The surface covered here is a patch of helices, loops and a short stretch of strand on a bacterial 2,4-dihydroxyhept-2-ene-1,7-dioic acid aldolase. The binder is a nanobody, with residues numbered sequentially along each chain rather than by an antibody scheme. None of these binders has been made or tested, so every structure and binding effect is a computed prediction.

Target sequence: MADLRGARPMQTEATVATQHGALYIKKLCRHFGHKVPVQRADNKARIEFPFGDCRIVVDDNHVHFTMTVAAPDDLSRAEQVVADHFVRMATHDQPQVVWNRSRS

Starting nanobody: DVQLQESGGGLVQAGGSLRLSCAASGSTSSIDIMGWWRQAPGKEREFVARIKSSGSTYLADSVKGRFTISIDSAENTLALQMNRLKPEDTAVYYCFAVDPDIYWGQGTQVTVSS

Predicted starting complex, target first:
């Protein structure tokens, strides 16, 4: 019998189409690096937010975000913080960020 | 900008209690979430608890029933009451705050001896 308490989504991800991902992630990491721990190497980054963890992978045509939050009802704020800042950095093509939630 | 300063850490025997405080100063009127994370040596950081401006609280399962989070919004002071402390609660405890941006404190050490 399935557990009626159910798992709540604690993970969310987005894949953003852009050819400027490396530039945008550099700007995003610079911004947040003043506030929180940020690790950036090659095509990857990790931003350690107080509400959770954001891992980023950049390839030629995409930026991939994966976020995990500790408190499920903070997913919406986490998505807003990352997407709003990313869109402000994304001056060349104004890409859209669409989140897909999953359980972690 | 928001500045956060933790206090109240220290050494305590297992079964004991500590109360952590976090004073927020600066541009505090738009803070939506305040809370606590902790990091033990050699381990990944762990969420402890947070409180929203609505009054909603959420505590990690590992501390539920033992820890209580509260905020004095008039003084912008966050508190974490930690009861029935265990050696596994030993960590540096970090205060955080969220508005459109993100702020951390410098951390306060809590050590629980058996």
């Amino acid at each position: 019998m399935a557990d009626l308490r159910g798992a709540r989504p604690m993970q969310t991800e987005a894949t953003v189409a852009t050819q400027h991902g490396a530039l945008y992630i550099k700007k995003l990491c610079r911004h947040f690096g003043h506030k929180v721990p940020v690790q950036r190497a090659d095509n990857k980054a990790r931003i350690e937010f107080p509400f959770g963890d954001c891992r980023i992978v950049v390839d030629d045509n995409h930026v991939h975000f994966t976020m995990t939050v500790a408190a499920p009802d903070d997913l919406s704020r986490a998505e807003q913080v990352v997407a709003d800042h990313f869109v402000r950095m994304a001056t060349h093509d104004q890409p859209q960020v669409v989140w897909n939630r999953s359980r972690s | 900008d928001v500045q956060l300063q933790e206090s109240g850490g220290g050494l305590v025997q297992a079964g004991g209690s500590l109360r952590l405080s976090c004073a927020a100063s600066g541009s505090t009127s738009s803070i939506d979430i305040m809370g606590w994370w902790r990091q033990a040596p050699g381990k990944e950081r762990e969420f402890v608890a947070r409180i929203k401006s609505s009054g909603s609280t959420y505590l990690a399962d590992s501390v539920k029933g033992r820890f209580t989070i509260s905020i004095d919004s008039a003084e912008n002071t966050l508190a974490l009451q930690m009861n029935r402390l265990k050696p596994e609660d030993t960590a540096v405890y970090y205060c955080f705050a969220v508005d459109p941006d993100i702020y951390w404190g410098q951390g306060t050490q809590v050590t629980v001896s058996s």

Each trial alters the nanobody and is compared with the baseline, meaning the best design so far.

Trial 1 changes Ile33 to Tyr in CDR1 and Asp99 to Tyr in CDR3. Ile33 rests against target Arg77, while Asp99 has no steady partner. The resulting binder is predicted to be comparable to the baseline, which stays. Tyr33 touches target Phe51, Asp74 and Arg77 and hydrogen bonds to Asp74, while Tyr99 reaches Arg77 and hydrogen bonds to Gln80. The added contacts bring no net gain.

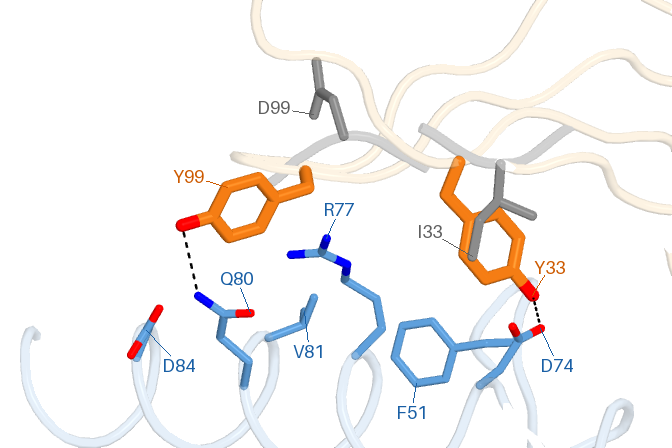
Ile33 to Tyr and Asp99 to Tyr near target Phe51, Asp74, Arg77 and Gln80, with old side chains gray, new ones orange and target residues blue. Throughout, dashed lines are the polar contacts of just the one model drawn; the text counts only contacts that most of the models share.

Trial 2 changes Phe96 to Ile, replacing a CDR3 ring that lies against target Pro50. For predicted binding, this is detrimental. No reliable pose emerges. Aromatic faces stack well on proline, and a branched side chain probably covers it less well.

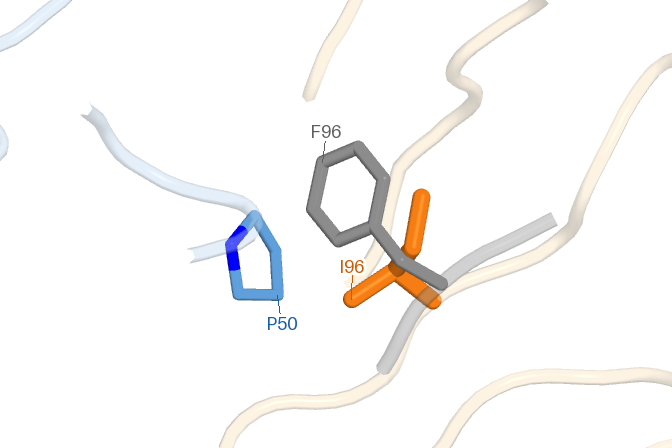
Phe96 to Ile beside target Pro50.

Trial 3 combines Phe96 to Gln with Ile102 to Thr. Besides the ring on Pro50, this replaces a CDR3 side chain nestled among target Phe32, Val36, Phe49 and Pro50. The pair sharply weakens predicted affinity. The placement becomes uncertain, plausibly because polar groups suit this greasy patch poorly, though the two effects cannot be separated.

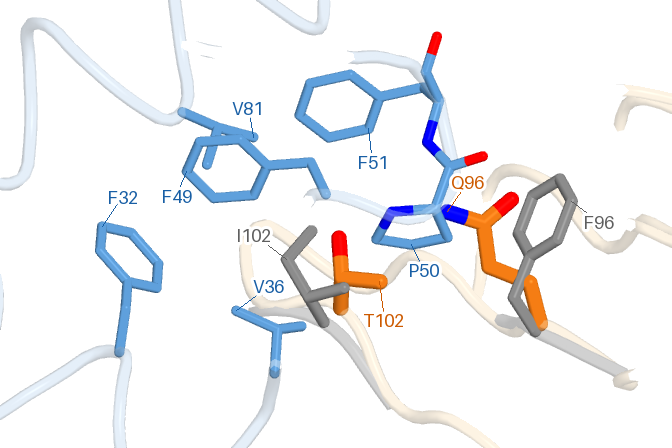
Phe96 to Gln and Ile102 to Thr, laid onto the earlier design's pose, near target Phe32, Val36, Phe49 and Pro50.

Trial 4 changes Asp101 to Val in CDR3, where the aspartate hydrogen bonds to target His31. This variant's modelled binding is weaker than the baseline's. It has no dependable pose, perhaps because valine offers neither a hydrogen bond acceptor nor a negative charge.

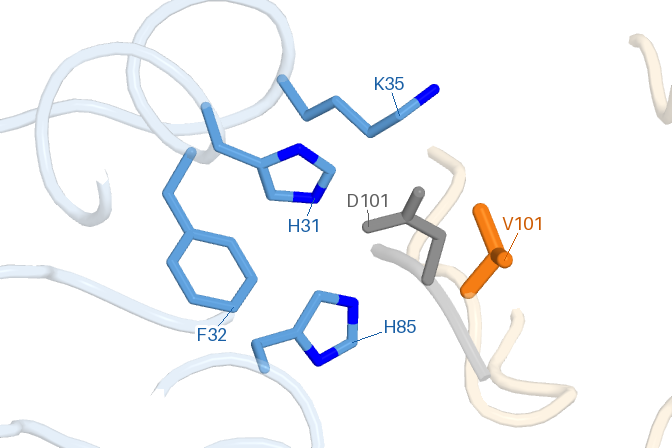
Asp101 to Val near target His31, Phe32, Lys35 and His85.

Trial 5 pairs Arg50 to Leu with Phe96 to Leu. Arg50, in CDR2, forms salt bridges with target Asp73 and Asp74, and Phe96 covers Pro50. The expected affinity trails the baseline's by a wide margin. The binder finds no convincing position, and losing the charge pairing, the ring or both could be responsible.

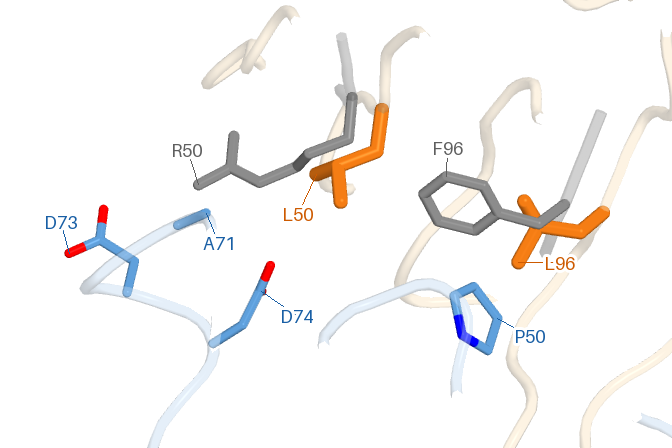
Arg50 to Leu and Phe96 to Leu near target Pro50, Asp73 and Asp74.

Trial 6 changes Lys52 to His in CDR2, where the lysine only grazes target Asp73 and Asp74. The binder with histidine is predicted to be stronger and becomes the baseline. His52 sits against Asp73 and hydrogen bonds to its backbone. Elsewhere, binder Ser54 bonds to Asp73, Ile33 reaches Asp74, and the Ser30 backbone bonds to Arg77. A compact ring seems to seat this region better than a flexible lysine, despite giving up a full positive charge.

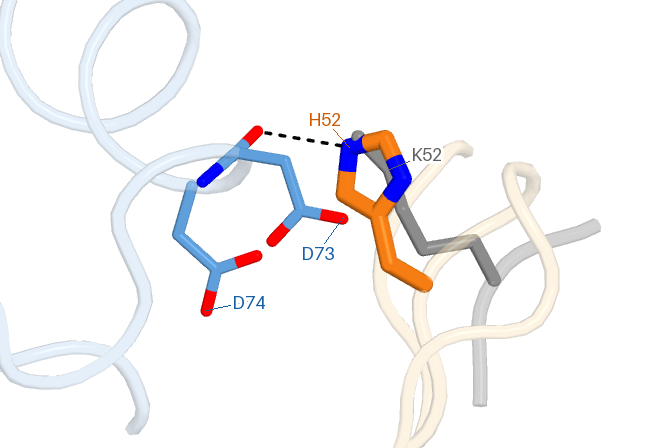
Lys52 to His beside target Asp73 and Asp74.

Trial 7 changes Arg50 to Tyr, this time altering the partner of target Asp73 and Asp74 on its own. For computed binding, this is severely detrimental. No trustworthy pose remains. Tyrosine can donate a hydrogen bond, but like leucine it is uncharged, which suggests that these aspartates need a positive partner here.

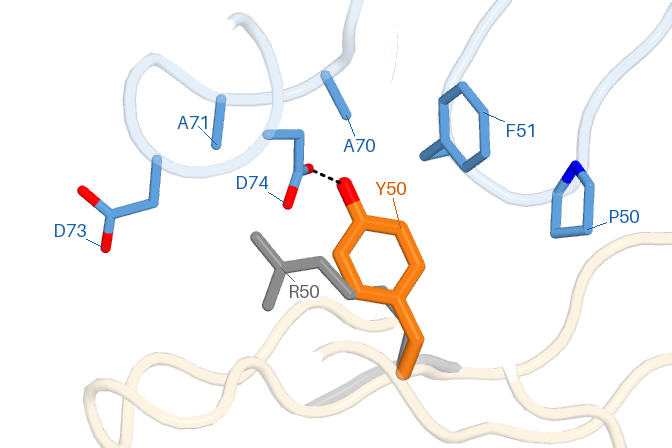
Arg50 to Tyr near target Asp73 and Asp74.

Trial 8 revisits Phe96 to Ile, now with Asp99 to Glu. Phe96 lies on target Pro50, and Asp99 brushes Arg77 and Val81. Together the substitutions weaken predicted affinity. Ile96 still touches Pro50 and Glu99 hardly reaches Arg77, while binder Trp37 loses contact with target Pro37. The result echoes trial 2, so the missing ring is the likelier cause.

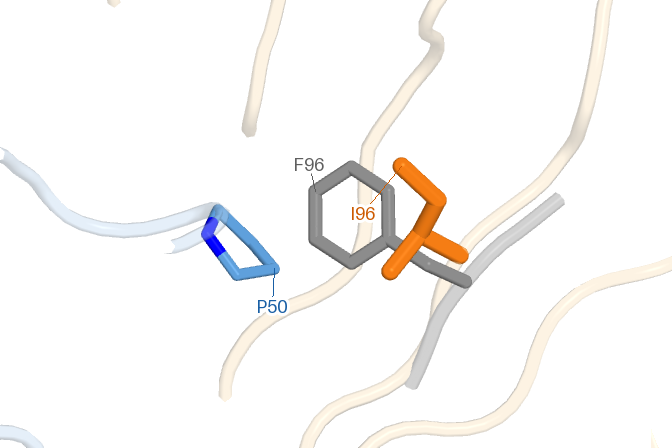
Phe96 to Ile against target Pro50.

Trial 9 changes Ser30 to Asn in CDR1 and Pro100 to Arg in CDR3. Both old residues hydrogen bond through their backbones, to target Arg77 and His85 respectively. This variant's modelled binding is stronger, and both substitutions enter the baseline. Asn30 keeps the bond to Arg77, Arg100 forms a salt bridge with target Asp84, and the binder's Asp99 backbone now bonds to Arg77. The new charge pair may help, but neither substitution is tested alone.

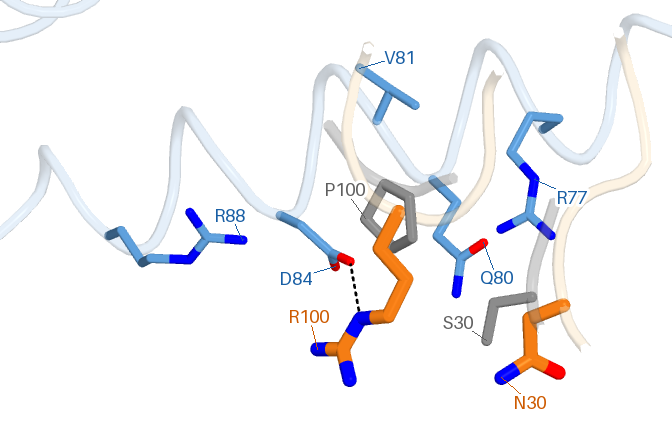
Ser30 to Asn and Pro100 to Arg near target Arg77, Gln80, Val81 and Asp84.

Trial 10 changes Val98 to Leu, at a CDR3 position pressed against target Phe51 and Arg77. The predicted affinity falls far short of the baseline's. Leu98 keeps both partners, and binder Ile102 even gains contact with target Phe32, so the contacts do not explain the drop. A tight requirement for valine's shape is one possibility.

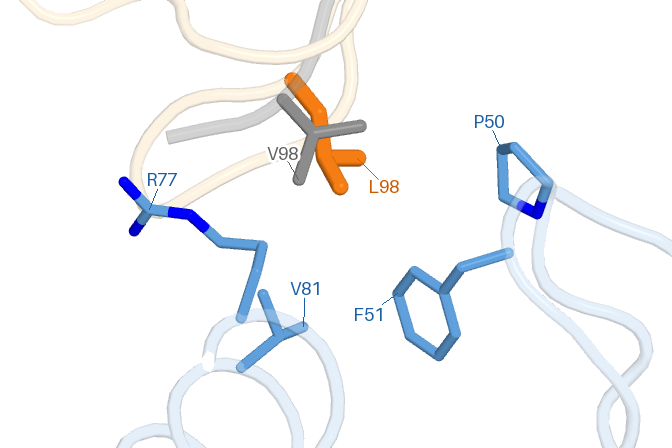
Val98 to Leu near target Pro50, Phe51, Arg77 and Val81.

Trial 11 changes Ser56 to Arg in CDR2, where the serine hydrogen bonds to target Asp73. The binder with arginine is expected to be weaker than the baseline. Yet Arg56 forms a salt bridge with Asp73, and binder Arg100 and Trp104 gain contacts with target Gln80 and Lys35. The contacts leave the loss unexplained, though immobilizing a long side chain may cost more than the bridge returns.

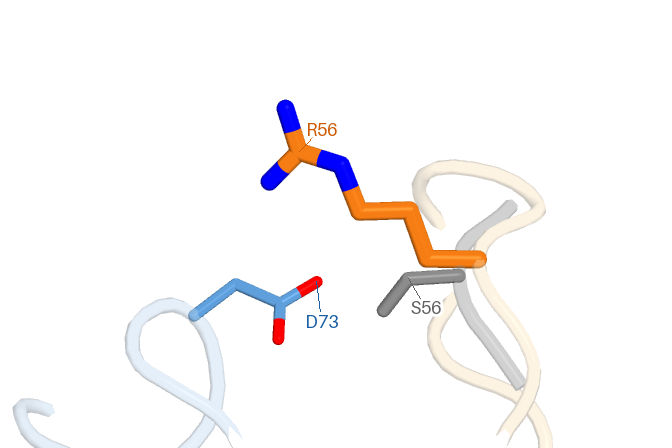
Ser56 to Arg beside target Asp73.

Trial 12 combines Ile33 to Ala with His52 to Arg. Ile33 now touches target Phe51, Asp74 and Arg77, and His52 holds Asp73 and its backbone. For predicted binding, the pair is strongly detrimental. The pose is no longer reliable. Alanine may leave a gap, and arginine may share lysine's poorer fit, but either could dominate.

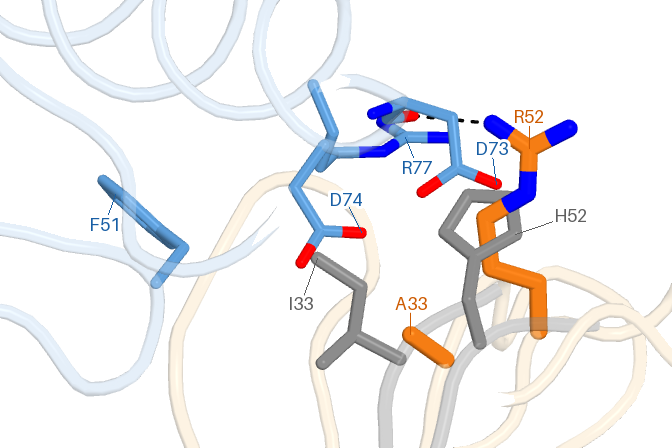
Ile33 to Ala and His52 to Arg near target Phe51, Asp73, Asp74 and Arg77.

Trial 13 changes Ile33 to Met and Tyr58 to Arg. Ile33 has the same partners as before, and Tyr58, in CDR2, leans on target Ala70. These substitutions greatly weaken computed affinity. Arg58 still touches Ala70, but Met33 keeps only Phe51 and Asp74. Binder Asn30 and His52 lose their hydrogen bonds to Arg77 and Asp73, and Arg50 no longer lies against Asp74. New framework contacts with target Glu48 and Lys35 apparently cannot offset this loosening.

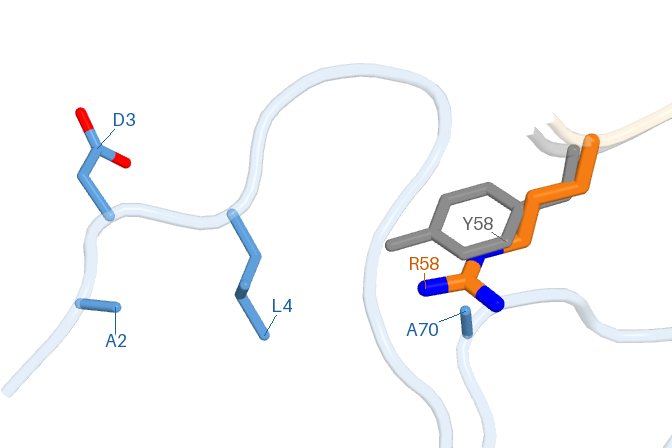
Tyr58 to Arg near target Ala70 and the N-terminal Ala2, Asp3 and Leu4.

Trial 14 changes Asp32 to Glu in CDR1 and Asp99 to Ser. Both aspartates engage target Arg77, the first by a salt bridge and the second through its backbone. The variant's predicted binding is stronger, so both are carried forward. Those interactions persist, and the longer Glu32 also lies along Arg77. Binder Asp101 gains a hydrogen bond to target His31 and contact with Lys35, and framework Arg45 reaches target Pro37. Asn30 loses its bond to Arg77 and Arg100 its bridge to Asp84, so the pair may work by resettling the loops.

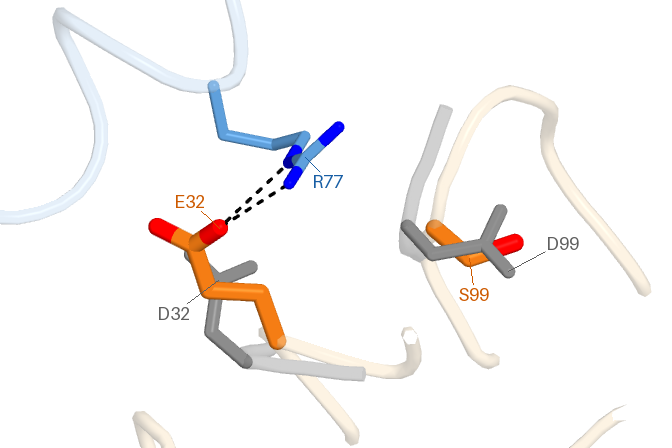
Asp32 to Glu and Asp99 to Ser around target Arg77.

Trial 15 changes Asp101 to Gln. The aspartate now hydrogen bonds to target His31, touches His85 and forms a salt bridge with Lys35. The modelled affinity lags far behind the baseline's. Gln101 only skims Lys35 and His85, binder Ile102 loses target Phe32, and binder Glu44 comes close to the like-charged target Glu48, although a few contacts form elsewhere. Taken with the valine result, this suggests that the short, charged side chain matters and polarity alone is insufficient.

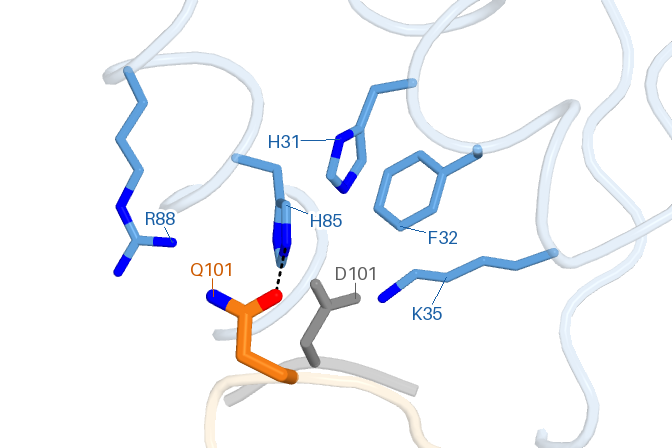
Asp101 to Gln near target His31, Lys35 and His85.

Trial 16 changes Asn30 to His and returns Ser99 to Asp. Asn30 is only just in contact with target Arg77, and Ser99 bonds to it through the backbone. This binder is predicted to be much weaker than the baseline. Asp99 keeps the bond, while His30 has no stable partner. Binder His52 and Asp101 lose their packing on target Asp73 and Lys35, hinting that peripheral residues influence how the main contacts sit.

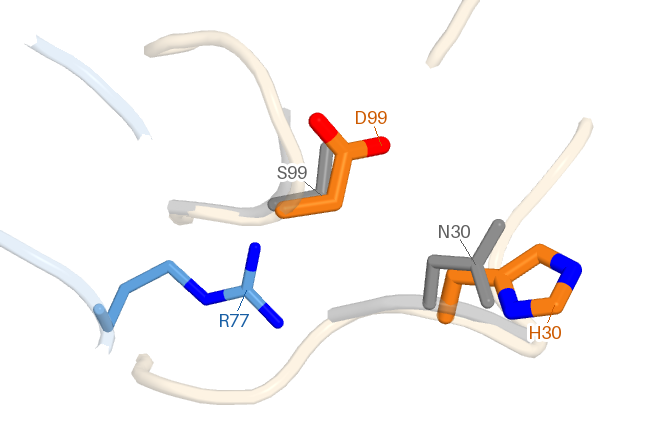
Asn30 to His and Ser99 to Asp near target Arg77.

Trial 17 changes Glu32 to Arg and Val98 to Gly. Glu32 pairs with target Arg77, and Val98 fits against Phe51 and Arg77. For expected binding, the combination is highly detrimental. No credible pose results. Charge repulsion at Arg77 and a cavity beside Phe51 are both plausible causes.

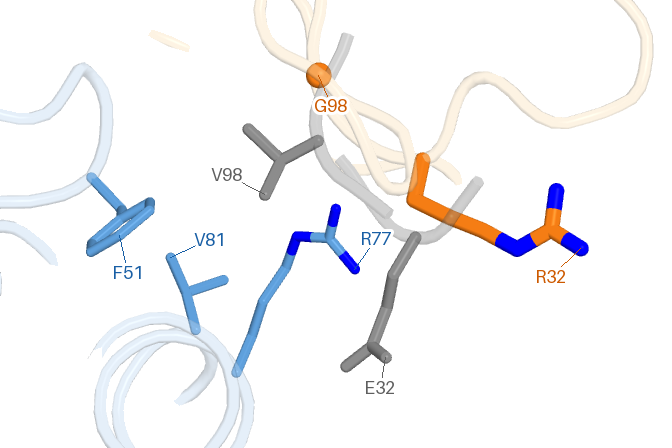
Glu32 to Arg and Val98 to Gly near target Phe51, Arg77 and Val81.

The best design overall comes from trial 14 and carries Ser30 to Asn, Asp32 to Glu, Lys52 to His, Asp99 to Ser and Pro100 to Arg. Its interface is confidently modelled, and it is predicted to bind far better than the starting nanobody.

Final sequence: DVQLQESGGGLVQAGGSLRLSCAASGSTSNIEIMGWWRQAPGKEREFVARIHSSGSTYLADSVKGRFTISIDSAENTLALQMNRLKPEDTAVYYCFAVSRDIYWGQGTQVTVSS

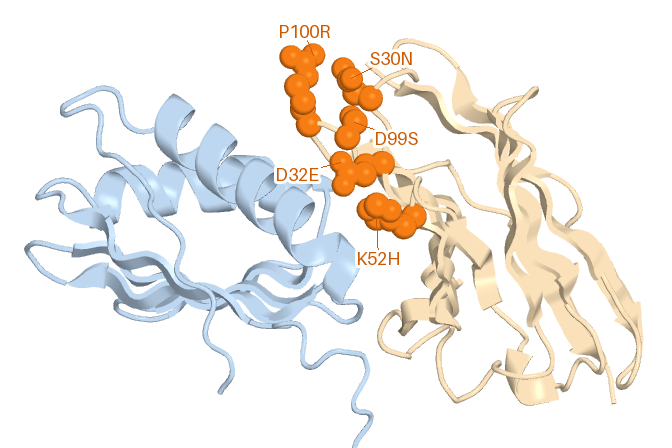
The whole final complex, with the target pale blue, the binder pale orange and side chains that differ from the start as orange spheres.

The predictions favor a binder that covers the target's hydrophobic patch and matches the charges around it. Target Pro50 is best served by an aromatic Phe96, flanked by the binder's framework Trp37 and Trp104. Binder Ile102 fills the space by target Phe32 and Phe49, and the compact Val98 fits against Phe51 and Arg77. Binder Ile33 and Tyr58 add packing on target Asp74 and Arg77 and on Ala70 and Ala71, though neither is varied alone.

At target Asp73 and Asp74, the models prefer a positive Arg50, a histidine at binder position 52 and a small hydrogen bonding Ser56. Target Arg77 is matched by the acidic Glu32 and the backbone of Ser99, while target His31, Lys35 and His85 call for Asp101.

The predictions argue against neutralizing binder positions 50 or 101, removing the ring at 96, enlarging 98 or putting arginine at 56. Polar residues on the hydrophobic patch and a positive charge at binder position 32 also look unfavorable, though only from paired substitutions. Extra contacts, even a new salt bridge, do not by themselves mean better predicted binding.